Biochemist: Which surface of the target, a Streptomyces ester cyclase, does this 83-residue minibinder cover?

The target is: MTDLDAVRRDRGTAEDTVRRFFTTLTAPGEPPPLNDLLDEDAHSHDPMNPQDTIGLDNIRAEHRMWHAAFDAAFAVEDLLAQGDRACARWTWRATHTGEFLGIAPTGRRVAMTGTTFFRLGADGKITELWWQHDQLGLMEQLGALDELEQ

The starting binder is: MSREERIEELLSKYSPGAQIIFIRRALRIARAKANGASDEEVEKEIERVAKNIASFLGGFEEAYELLKLLTEELYEELEAKKQ

A model of the two together, with the target as the first chain:
Amino acid sequence: MTDLDAVRRDRGTAEDTVRRFFTTLTAPGEPPPLNDLLDEDAHSHDPMNPQDTIGLDNIRAEHRMWHAAFDAAFAVEDLLAQGDRACARWTWRATHTGEFLGIAPTGRRVAMTGTTFFRLGADGKITELWWQHDQLGLMEQLGALDELEQ
Amino acid sequence: MSREERIEELLSKYSPGAQIIFIRRALRIARAKANGASDEEVEKEIERVAKNIASFLGGFEEAYELLKLLTEELYEELEAKKQ
């Protein structure tokens, strides 16, 4: 494999992996396994969480809980990949269909924007990801900040 | 450590958005108690809500303790306002 072929393949592989990651999170019903996309010991960082989510099974469980609370889809708006790094700018659109953080389902249509930074390993699997998203905006749309909810 | 100090310590571990969620969920439970919910009903609701919060944020024991302490404090404030 030439150096040019390796660079071209690495960029396309990282981009493909990240797009498949968001497609997997968007899938209705039982989502496809993340085994082909995430390292077994992957680390997920989300400022909403007091502790990082470590390991494939724990990351799956976290996403399953979100899927139980929201009927949702990601749209990847921009994606930049270089070497073993990638960054996606996304929009998440959802209907609030299950309990979320103690908030009973409201049926409201909500949207949240964010970014996710990714690190990939030599095998092309995601080893670490950092979420940033508009948590307060989501809570406002759900009515969780509304004084009338008193 | 006082209840207020423990509440501050526990809250500091959460994002501002999550802090608001805890306070508002605790206020709803405190209101139910002020309106006649039994101690058993209140405890069950604290546990149920803490489990749901922890399923997203982790840390059931800390979530439960924080929600319980906030509920107690807010209930006392509601009862004081009735005077």

Structural biologist: It covers a largely hydrophobic patch of helices and loops, including the target's Met48, Trp66, Leu101 and Met139, with acidic residues alongside. The binder meets it with helices 2 and 3 and the loop before helix 2. All structures and binding changes here are computed rather than measured.

Biochemist: The first step is I21V/F56Y. Does predicted binding go down?

Structural biologist: Yes, sharply. The binder's Ile21 rests on the target's Leu101 and Met139, and its Phe56 sits among the target's Met65, Trp66, Ala69, Phe100 and Leu101. The variant cannot be placed reliably. Shortening one side chain or adding a hydroxyl to the other could spoil the hydrophobic fit, but neither can be singled out.

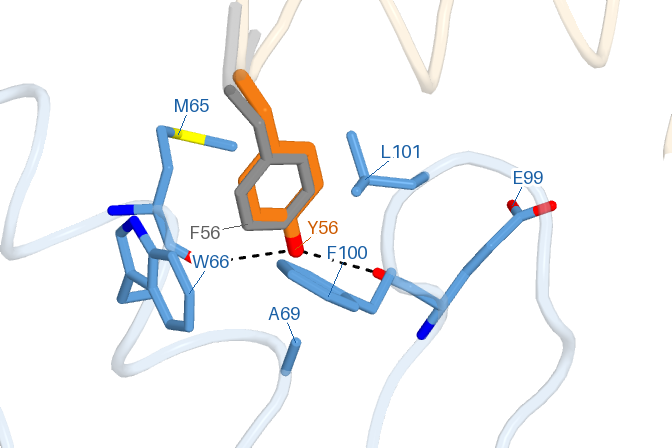
F56Y is shown with the old side chain gray, the new one orange and target residues, including Met65, Trp66 and Phe100, blue. Only one of the repeated predictions is pictured each time, with dashes for its possible hydrogen bonds; the discussion ignores those that don't recur across predictions.

Biochemist: Is modelled binding better after S15D, or not?

Structural biologist: No, it's worse. Serine and aspartate both lie against the target's Met48 from this binder loop, so the contacts don't explain it. A charge may be unwelcome beside methionine.

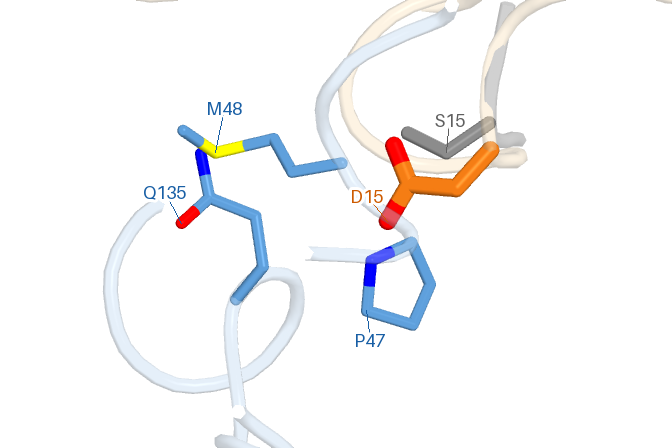
S15D is shown with the target's Pro47, Met48 and Gln135.

Biochemist: How would you classify R25P for predicted affinity: enhancing, neutral or detrimental?

Structural biologist: Detrimental. The binder's Arg25 touches the target's Gly102 and forms a salt bridge with its Glu149. Proline makes no lasting contact, and neighboring contacts rearrange. Lacking a backbone amide hydrogen, it probably distorts helix 2.

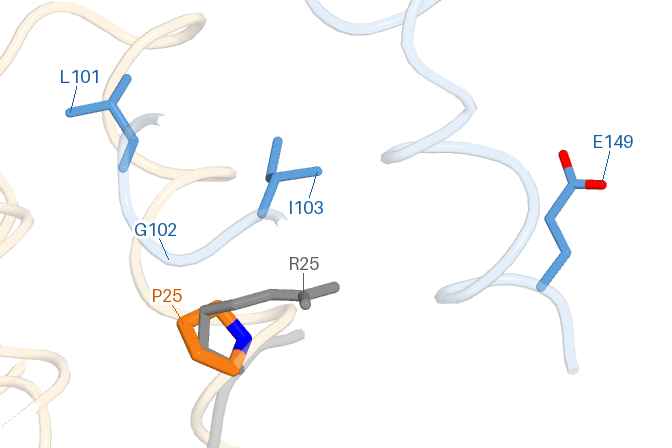
R25P is shown with the target's Gly102 and Glu149.

Biochemist: Does computed binding drop with A18V?

Structural biologist: No, it rises instead. Alanine on helix 2 makes no lasting contact, while valine just reaches the target's Met48, Gln135 and Met139, perhaps filling a small gap. The binder's Arg24 also gains contact with the target's Glu147. A18V is carried forward in the best design so far.

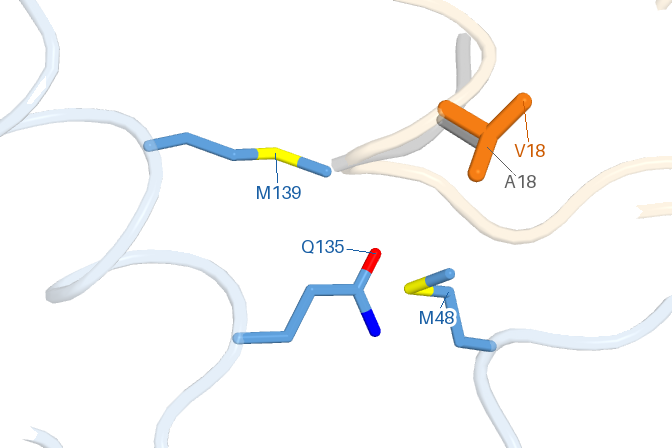
A18V is shown with the target's Met48, Gln135 and Met139.

Biochemist: Is binding predicted to improve with G17K?

Structural biologist: No, it's far worse. Gly17 on helix 2 grazes the target's Gln135 and Met139. Lysine lies against the target's Leu136 and Met139, and the binder's Ser15 loses its hydrogen bond to Gln135. A long, charged side chain probably suits this greasy spot poorly.

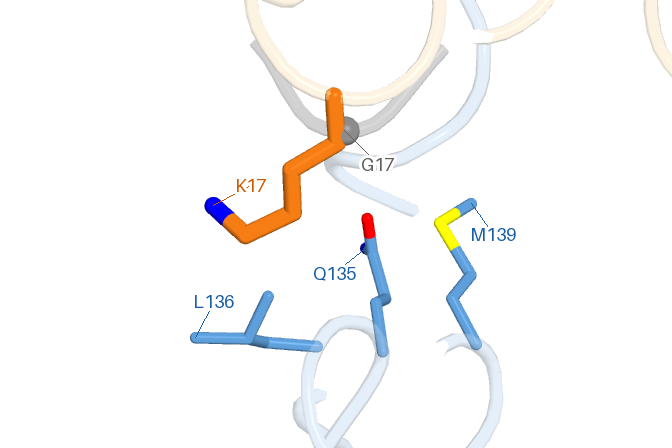
G17K is shown with the target's Gln135, Leu136 and Met139.

Biochemist: Is the predicted effect of I53Q enhancing, neutral or detrimental?

Structural biologist: Detrimental. Ile53 on helix 3 leans on the target's Leu101. Glutamine keeps that contact and adds a hydrogen bond to the leucine's backbone, but the binder's Arg24 and Leu57 lose contacts. The bond may not repay the cost of taking a polar group out of water.

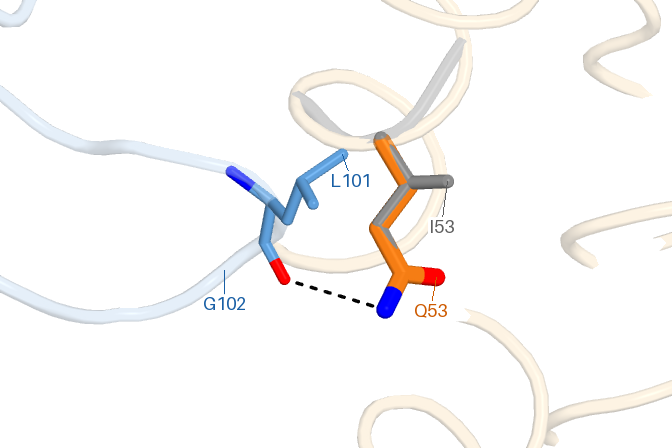
I53Q is shown with the target's Leu101 and Gly102.

Biochemist: After Y14E, does modelled binding fall?

Structural biologist: Yes, a long way. The binder's loop residue Tyr14 lies on the target's Pro50, and with glutamate no dependable bound arrangement emerges. Aromatic rings stack well on proline, and a carboxylate is probably a poor replacement.

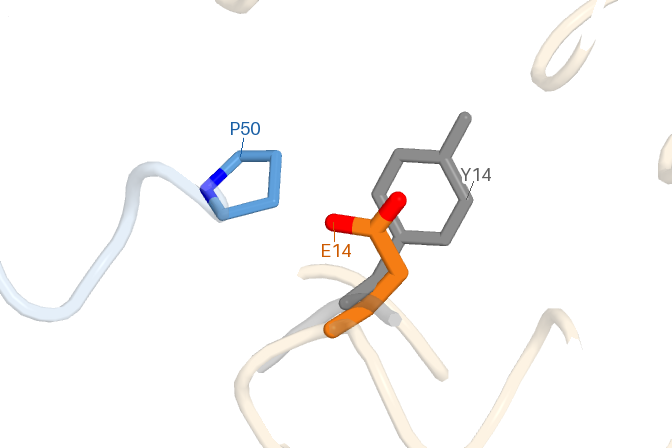
Y14E is shown with the target's Pro50.

Biochemist: Is predicted binding better after G17A, or not?

Structural biologist: Better, yes. Where glycine only skims the surface, alanine settles against the target's Leu136 and Met139. Its methyl seems to supply hydrophobic contact without lysine's length or charge, and may also steady the helix. G17A joins A18V.

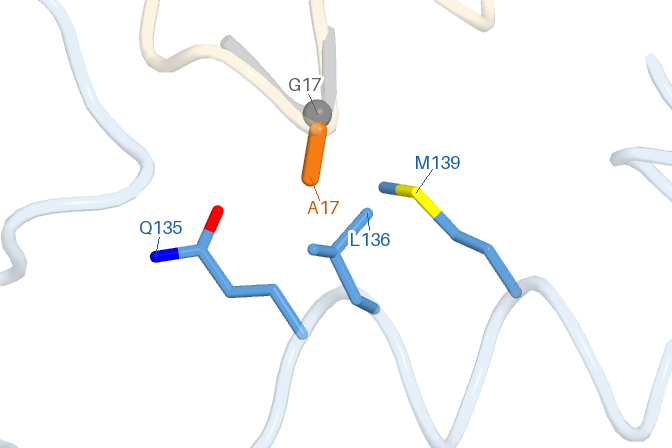
G17A is shown with the target's Gln135, Leu136 and Met139.

Biochemist: How do the predictions classify I20L/R25N?

Structural biologist: Enhancing, and both substitutions are kept. On helix 2, Leu20 retains isoleucine's contact with the target's Leu145 and also reaches its Leu148. Asn25 gives up the salt bridge to the target's Glu149 and hydrogen-bonds to the target backbone at Leu101 instead of Gly102. The binder's Ile21, Ile23 and Arg24 gain contacts too. The helix may sit more snugly, though neither substitution can take the credit alone.

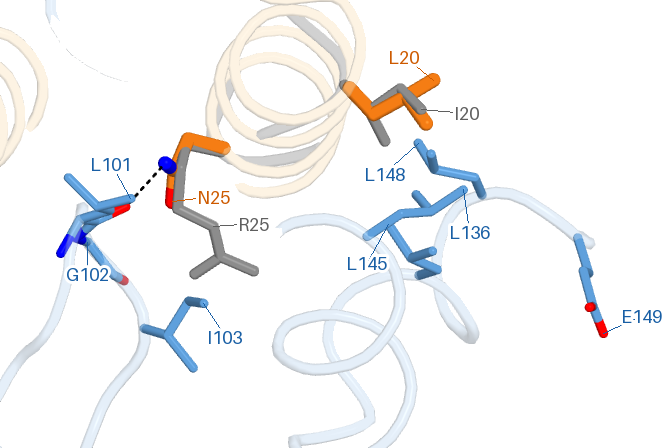
I20L/R25N is shown with the target's Leu101, Gly102, Leu145, Leu148 and Glu149.

Biochemist: Does K81E lower computed binding?

Structural biologist: No, it stays about level. Neither side chain at this helix 4 position engages the target, which probably explains why reversing the charge matters little. Lysine stays.

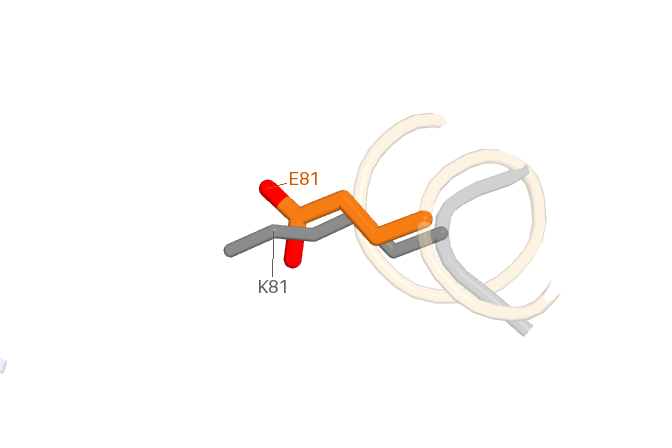
K81E is shown with no target residue near enough to draw.

Biochemist: Is binding expected to be better with R31Q?

Structural biologist: Not better; essentially unchanged. Arg31 on helix 2 only brushes the target's Glu147 and Gln150, and glutamine loses that apparently dispensable touch. The best design so far stands.

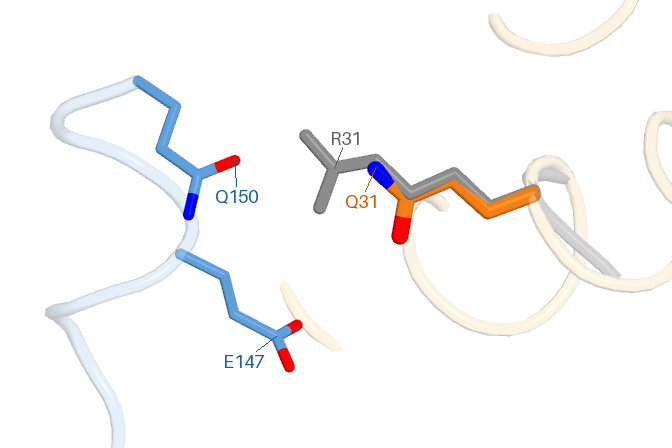
R31Q is shown with the target's Glu147 and Gln150.

Biochemist: For modelled affinity, is Y14L/V18I enhancing, neutral or detrimental?

Structural biologist: Detrimental. The binder's Leu14 still meets the target's Pro50. Its Ile18 presses on the target's Met48 but loses valine's light contact with Gln135 and Met139. The missing ring or the extra bulk could be responsible; this step doesn't separate them.

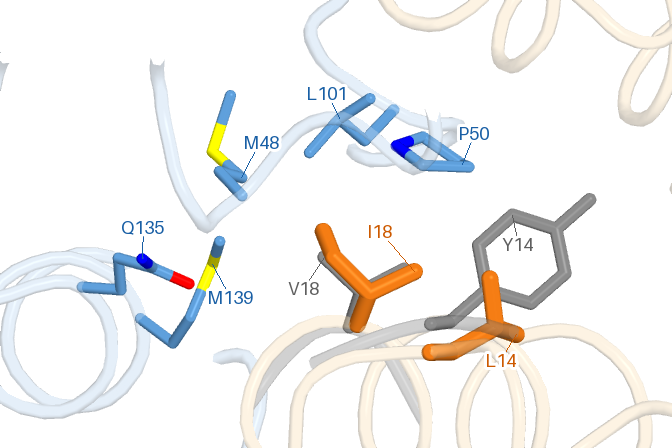
Y14L/V18I is shown with the target's Met48, Pro50, Gln135 and Met139.

Biochemist: Does predicted binding go down after R48N?

Structural biologist: No, it holds roughly level, and arginine stays. Asparagine loses the salt bridge from helix 3 to the target's Glu99, while the binder's Arg31 gains hydrogen bonds to the target backbone. Either these compensate or the bridge may contribute little.

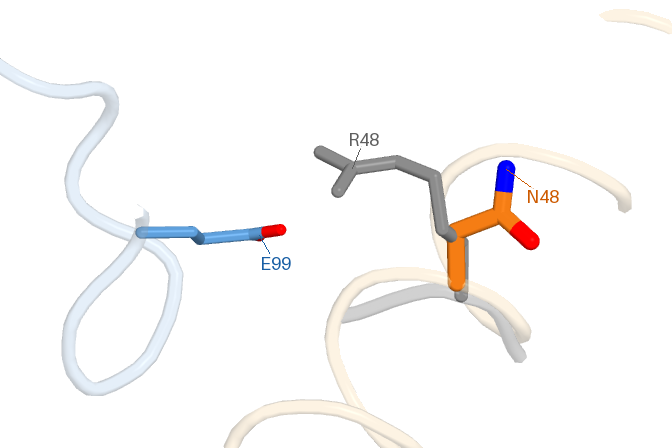
R48N is shown with the target's Glu99.

Biochemist: Is computed binding better with N52D/F56M, or not?

Structural biologist: No, it's worse. On helix 3, Asp52 keeps asparagine's hydrogen bonds to the target backbone at Leu101 and Gly102, but brings a negative charge near the target's Glu99. Met56 keeps much of phenylalanine's packing, trading the target's Ala69 for Met48. Repulsion, loss of the ring or both could explain it.

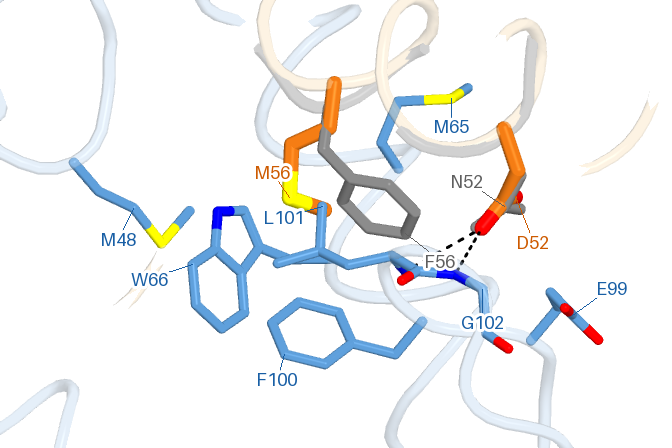
N52D/F56M is shown with the target's Met48, Trp66, Glu99 and Leu101.

Biochemist: Which class does R48G fall into for predicted affinity?

Structural biologist: Neutral, so it isn't kept. The bridge to the target's Glu99 disappears again, with small shifts elsewhere. Together with asparagine, glycine suggests that this bridge is optional.

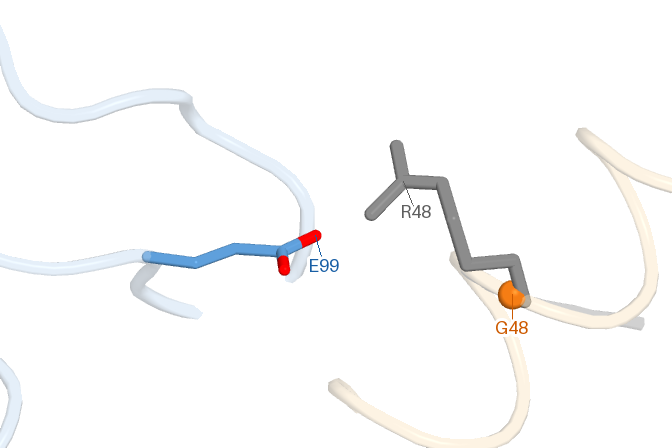
R48G is shown with the target's Glu99.

Biochemist: Does N52R weaken modelled binding?

Structural biologist: Yes, greatly. Arginine forms a salt bridge with the target's Glu99 but forfeits the backbone hydrogen bonds to Leu101 and Gly102. The binder's Ser15 and Ala17 lose contacts too, suggesting that the long side chain shifts the binder's seating.

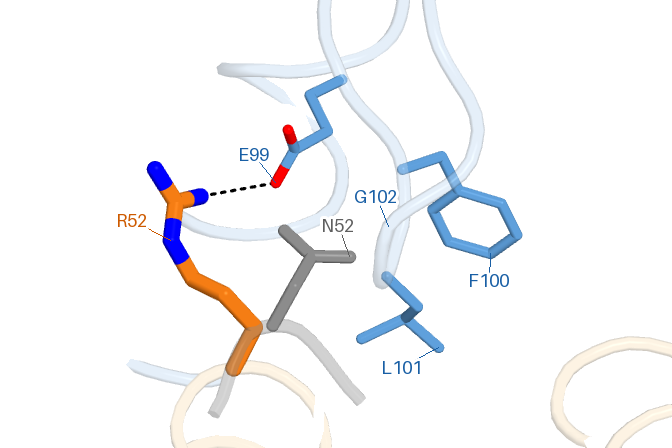
N52R is shown with the target's Glu99, Leu101 and Gly102.

Biochemist: Is predicted binding any better after I21Y/I53R?

Structural biologist: No, it's far worse. Both binder isoleucines rest on the target's Leu101, and the variant has no trustworthy placement. A bulky ring, a buried charge or both may disrupt the packing there.

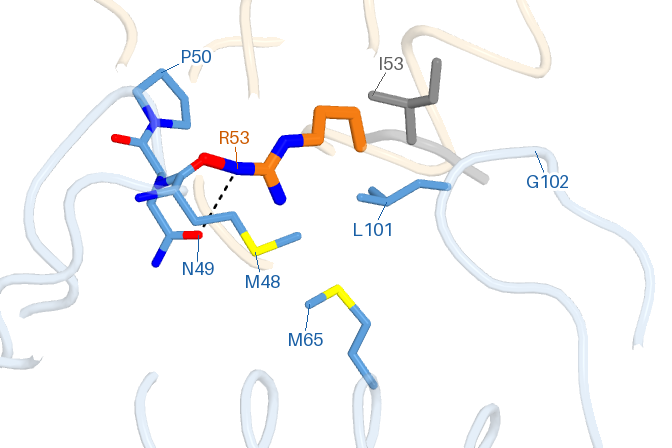
I53R is shown with the target's Met48, Met65 and Leu101.

Biochemist: Is L57A predicted to be enhancing, neutral or detrimental?

Structural biologist: Detrimental. Leu57 on helix 3 nestles against the target's Met48, Asn49 and Leu101. Alanine only grazes the Met48 loop and no longer reaches Leu101, probably leaving a gap.

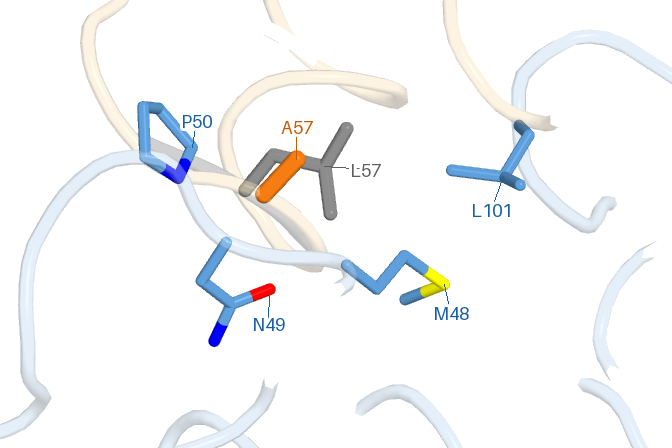
L57A is shown with the target's Met48, Asn49, Pro50 and Leu101.

Biochemist: Which design ranks best overall?

Structural biologist: The one carrying G17A/A18V/I20L/R25N. Its predicted binding is far better than the starting design's, and its interface is modelled with confidence.

Its sequence is: MSREERIEELLSKYSPAVQLIFIRNALRIARAKANGASDEEVEKEIERVAKNIASFLGGFEEAYELLKLLTEELYEELEAKKQ

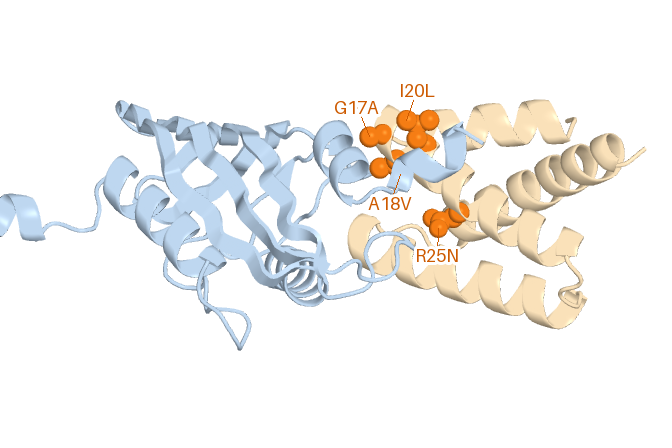
The whole final complex is shown with the target pale blue, the binder pale orange and side chains that differ from the start as orange spheres.

Biochemist: What does this target want from a binder?

Structural biologist: The predictions favor hydrophobic packing around the target's Leu101, supplied by the binder's Ile21, Ile53, Phe56 and Leu57, although positions 21 and 56 change only in paired substitutions. Short, neutral amides at binder positions 52 and 25 hydrogen-bond to the backbone of that same target loop, with the clearer evidence for Asn52.

Near the target's Met139, they favor small nonpolar side chains, the binder's Ala17 and Val18, while its Leu20 covers the target's Leu145 and Leu148. In the binder loop, they favor Tyr14 against the target's Pro50 and Ser15 bonded to its Gln135.

Binder positions 31, 48 and 81 tolerate the substitutions tried. The predictions argue against the charges tried at 14, 15, 17 and 52, proline at 25, a polar residue at 53 and a shortened side chain at 57. On this surface, they favor close hydrophobic fit and well-placed backbone hydrogen bonds over salt bridges.